Researcher: The target is the ribosomal processing cysteine protease Prp, from a Bacillota bacterium: MLGYRIHQRLIISATFVEKNGKFISLEVNGHAGSGPYGHDLVCAAVSGILLGGLNNLQDGDQNYKSEVKEGHVYLEALKEVSEHDYIVLETIEKQIESVASSYPKNVRLERKHK

The starting nanobody, numbered sequentially along its chain, is: QVQLQESGGGLVQAGGSLKLSCTASGLNLIARTMGWFRQIARKKREFVASIIWLVGSTNYLDSVKGRFIISRDDAKNTLYLQMNSLKPEDTAVYYCAAGKYTPGPFEPSNANYWGQGTQVTVSS

Predicted starting complex, target first:
């Protein structure tokens, strides 16, 4: 009853924020890597993108602020990211966009330019 | 400066409980695996439990499943190990460890950072 009742629509919402072409933050809400059964292909895909991508960031730990809890991931750059990390973050965005294009009822991607 | 600081060890009678804590400073845990290892003198460090910080997935040594619960508090940058139904064979120095996530088991060679250890002694 539990997982099936709360899954009426499994929505993963990803928001990327940029200012003047520079990365500011990403936020992912929903069942990205969480859920009662761990078998949702869409959740697994987004979780894999985040885990692999964020593991490849090379700027120092002090350059980022992060929050992690059930159904929520937030990452913010505290200063301008390196060229390497910008490419990593852009790749995460494009990969999530690809999943959202294939599964528009399950994944929503939003870009904000400030 | 990265530091992992364990606390919560001590002496407890068989059947009792202890909760270990490990606070990380100077380290962002979002893309890391954290875990607990234990060591009896002169033996290799034995894997006890791990958690993938981002996704919360856990793994346990078979002999502690159902008795030990690993958890995390991201706001406090702290890893926990709740140890219940303790047995004399659980007596060891317990180490907190952190490393970058890699596919597969969390082995000592995957850990880049280690705490100094906290002694757990379970008397019969």
């Amino acid at each position: 009853m539990l997982g099936y009742r709360i899954h009426q629509r499994l929505i993963i919402s990803a928001t990327f924020v940029e200012k003047n072409g520079k990365f500011i933050s990403l936020e992912v809400n929903g069942h990205a890597g969480s859920g009662p059964y761990g078998h949702d292909l869409v959740c697994a895909a987004v979780s894999g993108i985040l885990l692999g991508g964020l593991n490849n960031l090379q700027d120092g730990d002090q350059n980022y602020k992060s929050e992690v809890k059930e159904g929520h991931v937030y990452l913010e750059a505290l200063k301008e990211v390196s060229e390497h990390d910008y490419i990593v973050l852009e790749t995460i965005e494009k990969q999530i966009e690809s999943v959202a294009s294939s599964y528009p009822k399950n994944v929503r991607l939003e870009r904000k330019h400030k | 400066q990265v530091q992992l600081q364990e606390s919560g060890g001590g002496l407890v009678q068989a059947g009792g409980s202890l909760k270990l804590s490990c606070t990380a400073s100077g380290l962002n845990l979002i893309a890391r695996t954290m875990g607990w290892f234990r060591q009896i003198a002169r033996k290799k460090r034995e894997f006890v439990a791990s958690i993938i910080w981002l996704v919360g997935s856990t793994n346990y040594l078979d002999s502690v499943k159902g008795r030990f619960i690993i958890s995390r508090d991201d706001a406090k940058n702290t890893l926990y190990l709740q140890m219940n139904s303790l047995k004399p064979e659980d007596t060891a120095v317990y180490y907190c460890a952190a490393g970058k996530y890699t596919p597969g088991p969390f082995e000592p060679s995957n850990a880049n950072y280690w705490g100094q250890g906290t002694q757990v002694t379970v008397s019969s």

Modeller: Every structure and binding change here is a computational prediction, not an observation.

Researcher: Could the binder replacement Pro105 to Gly weaken the interaction?

Modeller: Unlikely; it is predicted to strengthen it. Neither residue at this CDR3 position touches the target steadily, so the contacts don't explain the gain. This design becomes the incumbent, the best so far and the base for further replacements.

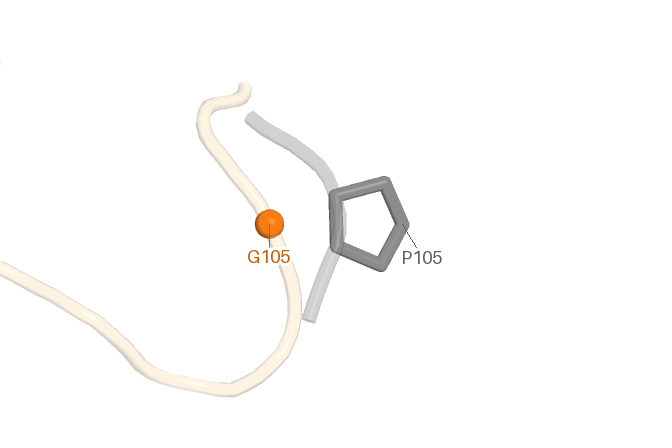
Pro105 to Gly, with the old side chain gray and the new one orange; target residues, blue in close-ups, are too distant to appear. In every panel, a dashed line is a polar contact in that particular model; the description keeps to bonds found in a majority of the models.

Researcher: Explain briefly how Leu29 to Tyr changes binding.

Modeller: It boosts predicted binding. In CDR1, leucine has no steady contact, whereas tyrosine rests against target Leu54, Gly60, Asp61, Ser66 and Leu75. It hydrogen-bonds to the target's Leu54 backbone, and its own backbone bonds to Asp61. Binder Ile30 gains a backbone bond to target Ser66 as binder Asn28 loses its bond there. Tyrosine appears to anchor the loop, and it is kept.

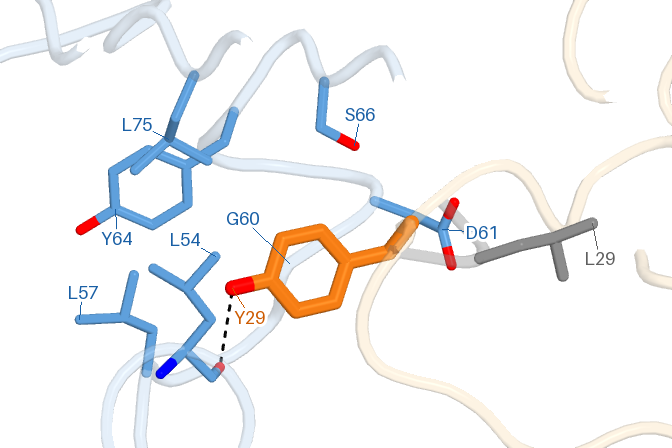
Leu29 to Tyr, among target Leu54, Gly60, Asp61, Ser66 and Leu75.

Researcher: Would I regret ordering Tyr101 to Glu?

Modeller: Probably; predicted binding gets far worse. This CDR3 position keeps its backbone bond to target Asn55 but stops covering target Leu51, and binder Tyr29 loses some of its hold. A carboxylate is probably a poor substitute for a ring against leucine. Tyr101 stays.

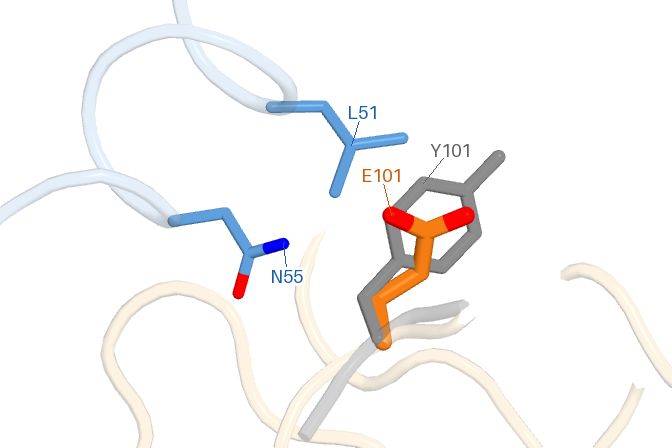
Tyr101 to Glu, beside target Leu51 and Asn55.

Researcher: Could Ile30 to Thr weaken the interaction?

Modeller: Yes, it is expected to weaken it greatly. In the incumbent, this CDR1 isoleucine lies along target strand residues Ser66, Glu67 and Val68. The threonine variant cannot be placed reliably, so its contacts are unknown. A smaller, more polar side chain may cover that strand too poorly.

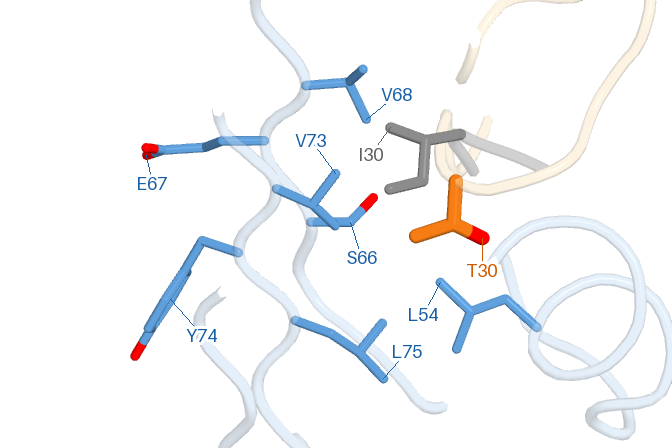
Ile30 to Thr, near target Ser66, Glu67 and Val68.

Researcher: What does Ile52 to Lys do to binding?

Modeller: It severely erodes predicted binding. Ile52, in CDR2, meets Leu51 on the target's helix, and with lysine no dependable complex emerges. Placing a charge against that nonpolar surface is plausibly costly. The incumbent stands.

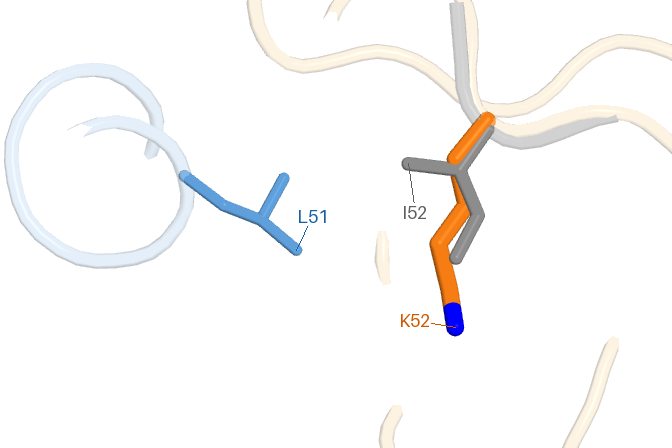
Ile52 to Lys, laid onto the earlier design's pose beside target Leu51.

Researcher: Is Tyr29 to Phe something I'd regret ordering?

Modeller: Probably; modelled binding falls sharply. Phenylalanine lacks only the hydroxyl, yet it loses both the bond to the target's Leu54 backbone and all steady packing. Binder Asn28 picks up bonds to target Tyr64 and Ser66, while Ile30 loses its backbone bond to Ser66. The hydroxyl seems to hold the ring in place, so tyrosine stays.

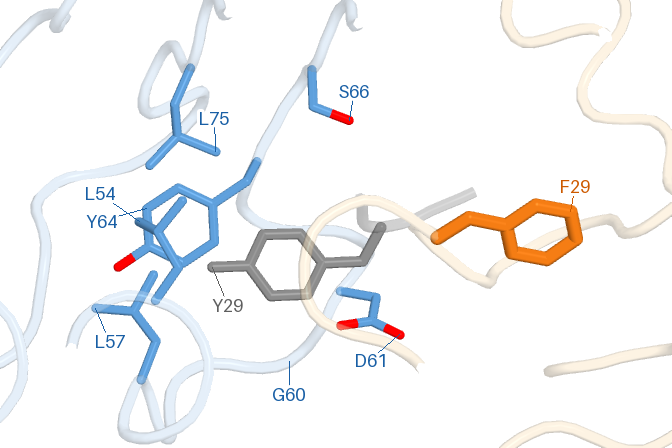
Tyr29 to Phe, among target Leu54, Asp61, Tyr64 and Ser66.

Researcher: Might Asn28 to Ile weaken the interaction?

Modeller: Yes, the predicted loss is large. Asn28, in CDR1, bonds through its backbone to target Asp61, which isoleucine only grazes. The binder's framework Asp74 also loses its bond to the target's Val68 backbone. A beta-branched side chain may disturb how the loop sits. The incumbent is unchanged.

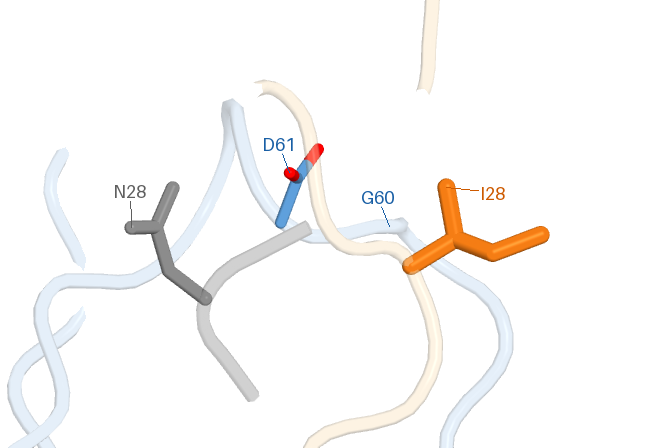
Asn28 to Ile, near target Gly60 and Asp61, with the old binder laid onto the new pose.

Researcher: Tell me briefly how Ile30 to Arg changes binding.

Modeller: It badly erodes computed binding and is dropped. Isoleucine's fit along target Ser66 to Val68 gives way to an uncertain placement of the whole binder. Together with threonine, this suggests that the site prefers compact, nonpolar bulk.

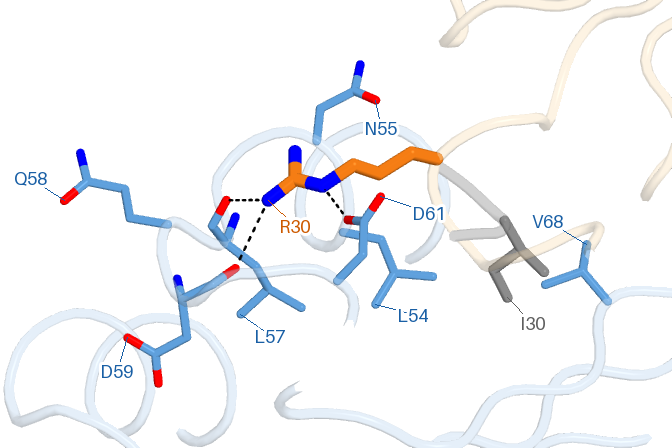
Ile30 to Arg, with target Leu54, Asn55, Asp61 and Val68.

Researcher: Would I regret ordering Asn28 to His, Pro108 to Glu and Asn112 to Thr together?

Modeller: No, predicted binding improves, and all three enter the incumbent. His28 preserves the backbone bond to target Asp61, and binder Ile30 regains a contact with target Leu54 that it lost when Tyr29 arrived. Positions 108 and 112, in CDR3, make no steady target contact before or after. This round cannot show which replacement helps.

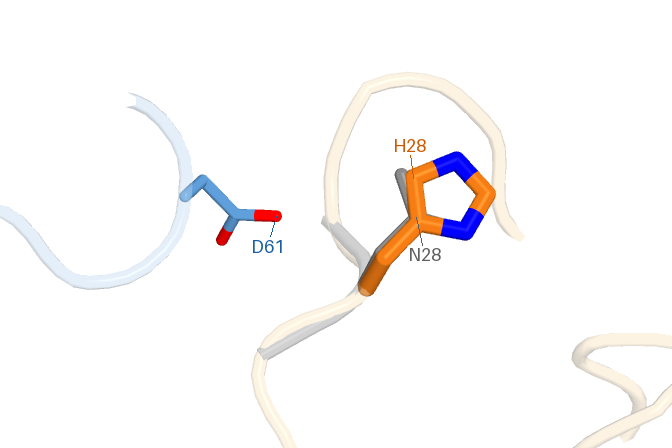
Asn28 to His, beside target Asp61.

Researcher: Could combining Leu27 to Lys, Tyr29 to Lys and Tyr101 to His weaken the interaction?

Modeller: Yes, it is predicted to weaken it drastically, leaving no trustworthy bound arrangement. Leu27 only brushes target Asp61, but Tyr29 grips target Leu54 and Asp61, and Tyr101 covers target Leu51 and Asn55. Losing both tyrosines is a plausible cause, though the effects cannot be separated. None of these is kept.

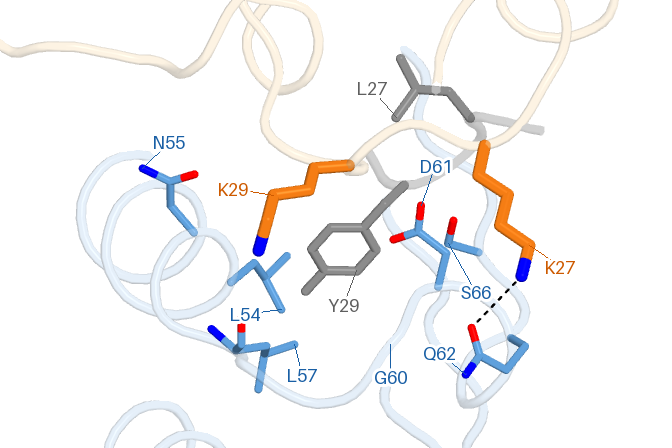
Tyr29 to Lys and Leu27 to Lys, near target Leu54, Asp61 and Ser66.

Researcher: How does binding change with Gly26 to Tyr, Tyr29 to Gln and Ala31 to Ser?

Modeller: Predicted binding drops steeply, and the binder shifts. Within CDR1, position 26 loses its faint touch on target Asp61, Gln29 holds none of tyrosine's contacts, and Ser31 keeps target Leu54 but loses Asn55. Binder Ile30 also loses its bond to target Ser66. This resembles the phenylalanine round, though any of the three may contribute. The incumbent stands.

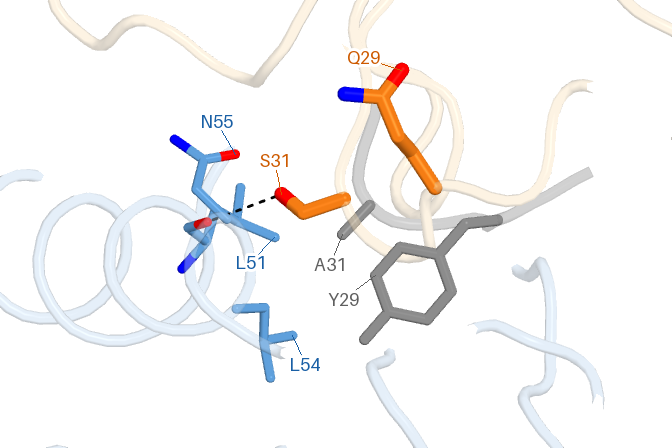
Tyr29 to Gln and Ala31 to Ser, near target Leu51, Leu54 and Asn55, with the old binder laid onto the new pose.

Researcher: Would I regret a design with binder Leu54 to Arg, Lys100 to His and Tyr101 to Arg?

Modeller: Probably; expected binding is much worse, with no reliable docking. The binder's Leu54, in CDR2, nestles among target Leu50, Leu51, Leu54, Val68 and Val73. Lys100 and Tyr101 both hydrogen-bond with target Asn55, and Tyr101 also covers Leu51. Two arginines probably suit this greasy patch badly, but no replacement is isolated. All are discarded.

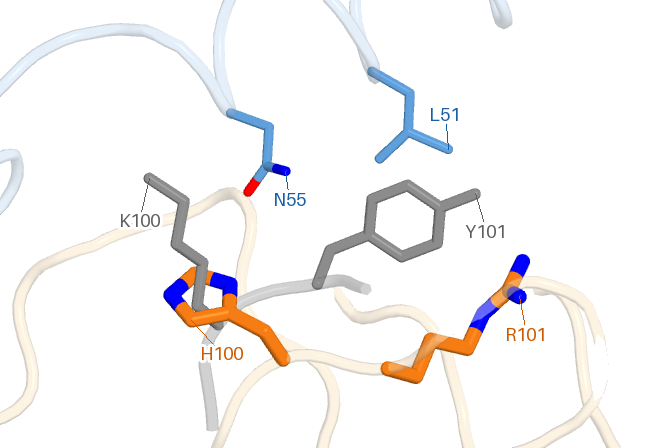
Tyr101 to Arg and Lys100 to His, laid onto the earlier design's pose beside target Leu51 and Asn55.

Researcher: Could Tyr29 to Ile weaken the interaction?

Modeller: Yes, modelled binding is far weaker. Isoleucine merely skims target Ser66, giving up tyrosine's packing and hydrogen bonds. The binder shifts, and its His28 and Ile30 lose their backbone bonds to the target. New His28 packing and a salt bridge from binder Arg32 to target Asp61 apparently cannot compensate. Hydrophobicity alone again seems insufficient, and Tyr29 stays.

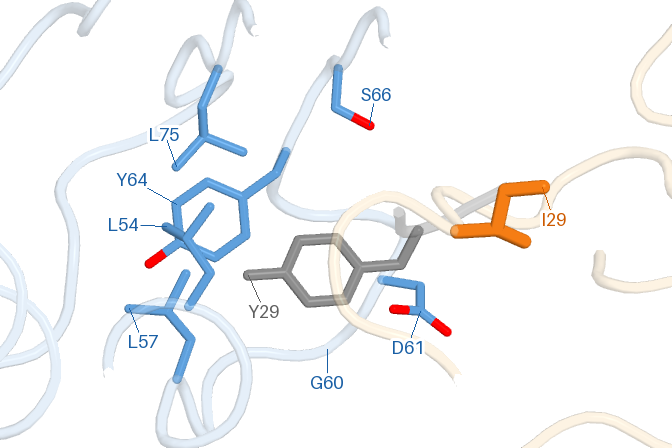
Tyr29 to Ile, among target Leu54, Asp61, Tyr64 and Ser66.

Researcher: Sum up how Ile52 to Ser affects binding.

Modeller: It greatly reduces predicted binding and is set aside. Where isoleucine leans on target Leu51, serine yields no convincing complex. Since small serine and long, charged lysine both fare poorly, nonpolar contact is probably what matters.

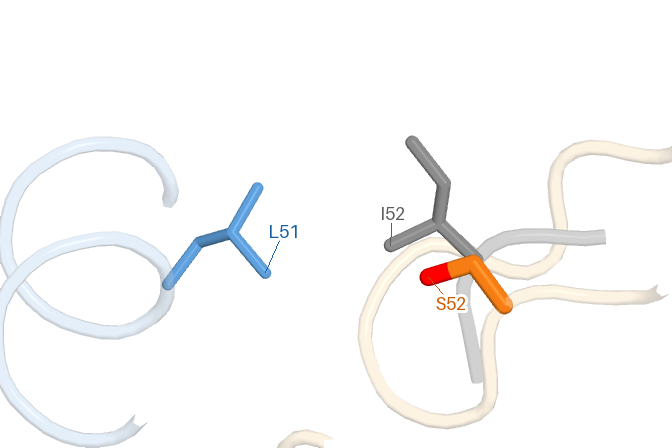
Ile52 to Ser, beside target Leu51.

Researcher: Is binder Leu54 to Phe an order I'd regret?

Modeller: Probably; computed binding gets far worse. Leucine fits between the target's helix leucines and strand valines, while the phenylalanine variant has no well-defined placement. The ring is hydrophobic too, but may be too large or rigid for that space. Leucine stays.

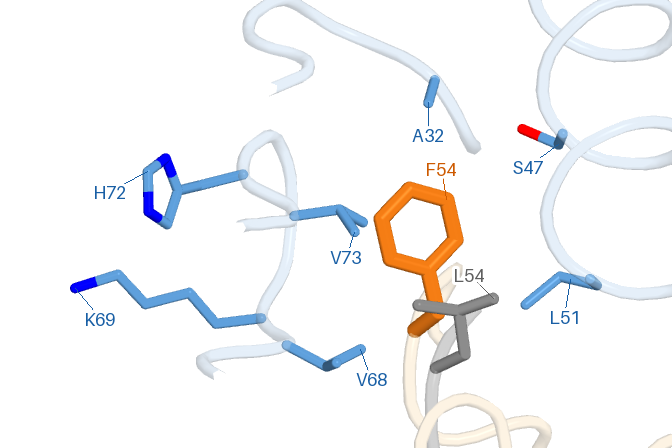
Binder Leu54 to Phe, near target Ser47, Leu51, Val68 and Val73.

Researcher: Could Ala31 to Leu weaken the interaction?

Modeller: Yes, a large loss is predicted. Alanine's methyl sits against target Leu54 and Asn55, and with leucine the bound position becomes uncertain. There is probably little room against the helix, and the incumbent keeps alanine.

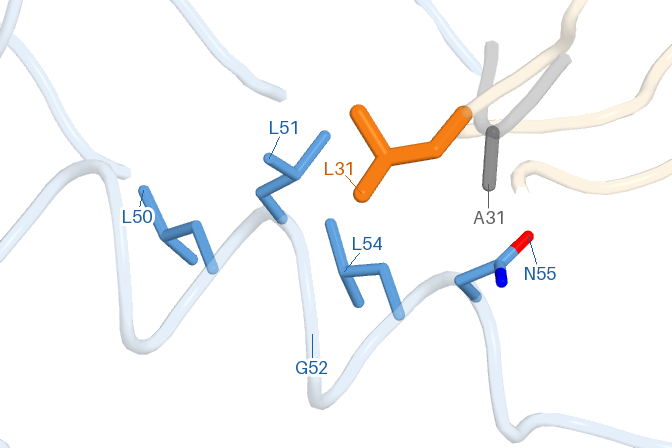
Ala31 to Leu, near target Leu51, Leu54 and Asn55.

Researcher: Which design is best overall?

Modeller: The one carrying Pro105 to Gly, Leu29 to Tyr, Asn28 to His, Pro108 to Glu and Asn112 to Thr. It is predicted to bind far better than the start, with a confidently modelled interface: QVQLQESGGGLVQAGGSLKLSCTASGLHYIARTMGWFRQIARKKREFVASIIWLVGSTNYLDSVKGRFIISRDDAKNTLYLQMNSLKPEDTAVYYCAAGKYTPGGFEESNATYWGQGTQVTVSS

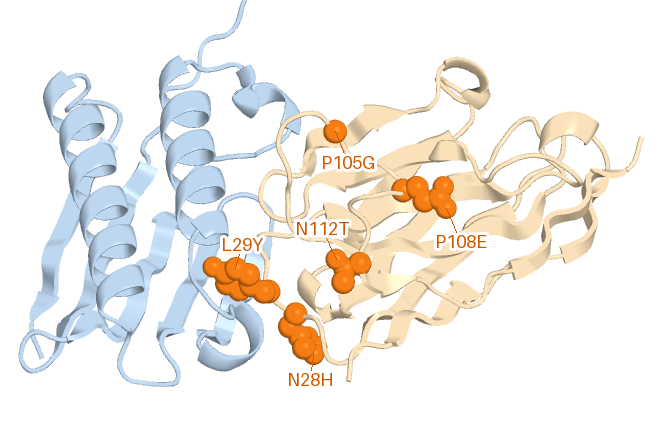
The final complex, with the target pale blue, the binder pale orange and side chains that differ from the start as orange spheres.

Researcher: What does this target want from a binder?

Modeller: The predictions favor closely fitted nonpolar contact, edged with hydrogen bonds. In CDR1, they favor Tyr29 with its hydroxyl, Ile30 along the target's strand, a small Ala31, and a residue at 28 that preserves the backbone bond to target Asp61, as Asn and His do. In CDR2, they favor aliphatic Ile52 and Leu54 around target Leu51. In CDR3, Tyr101 covers that same leucine and joins Lys100 at target Asn55, while framework Asp74 meets target Val68, though neither Lys100 nor Asp74 is tested alone.

They disfavor polar or charged side chains at binder positions 30 and 52, glutamate at 101, isoleucine at 28, extra bulk at 31 or 54, and every alternative tried for Tyr29.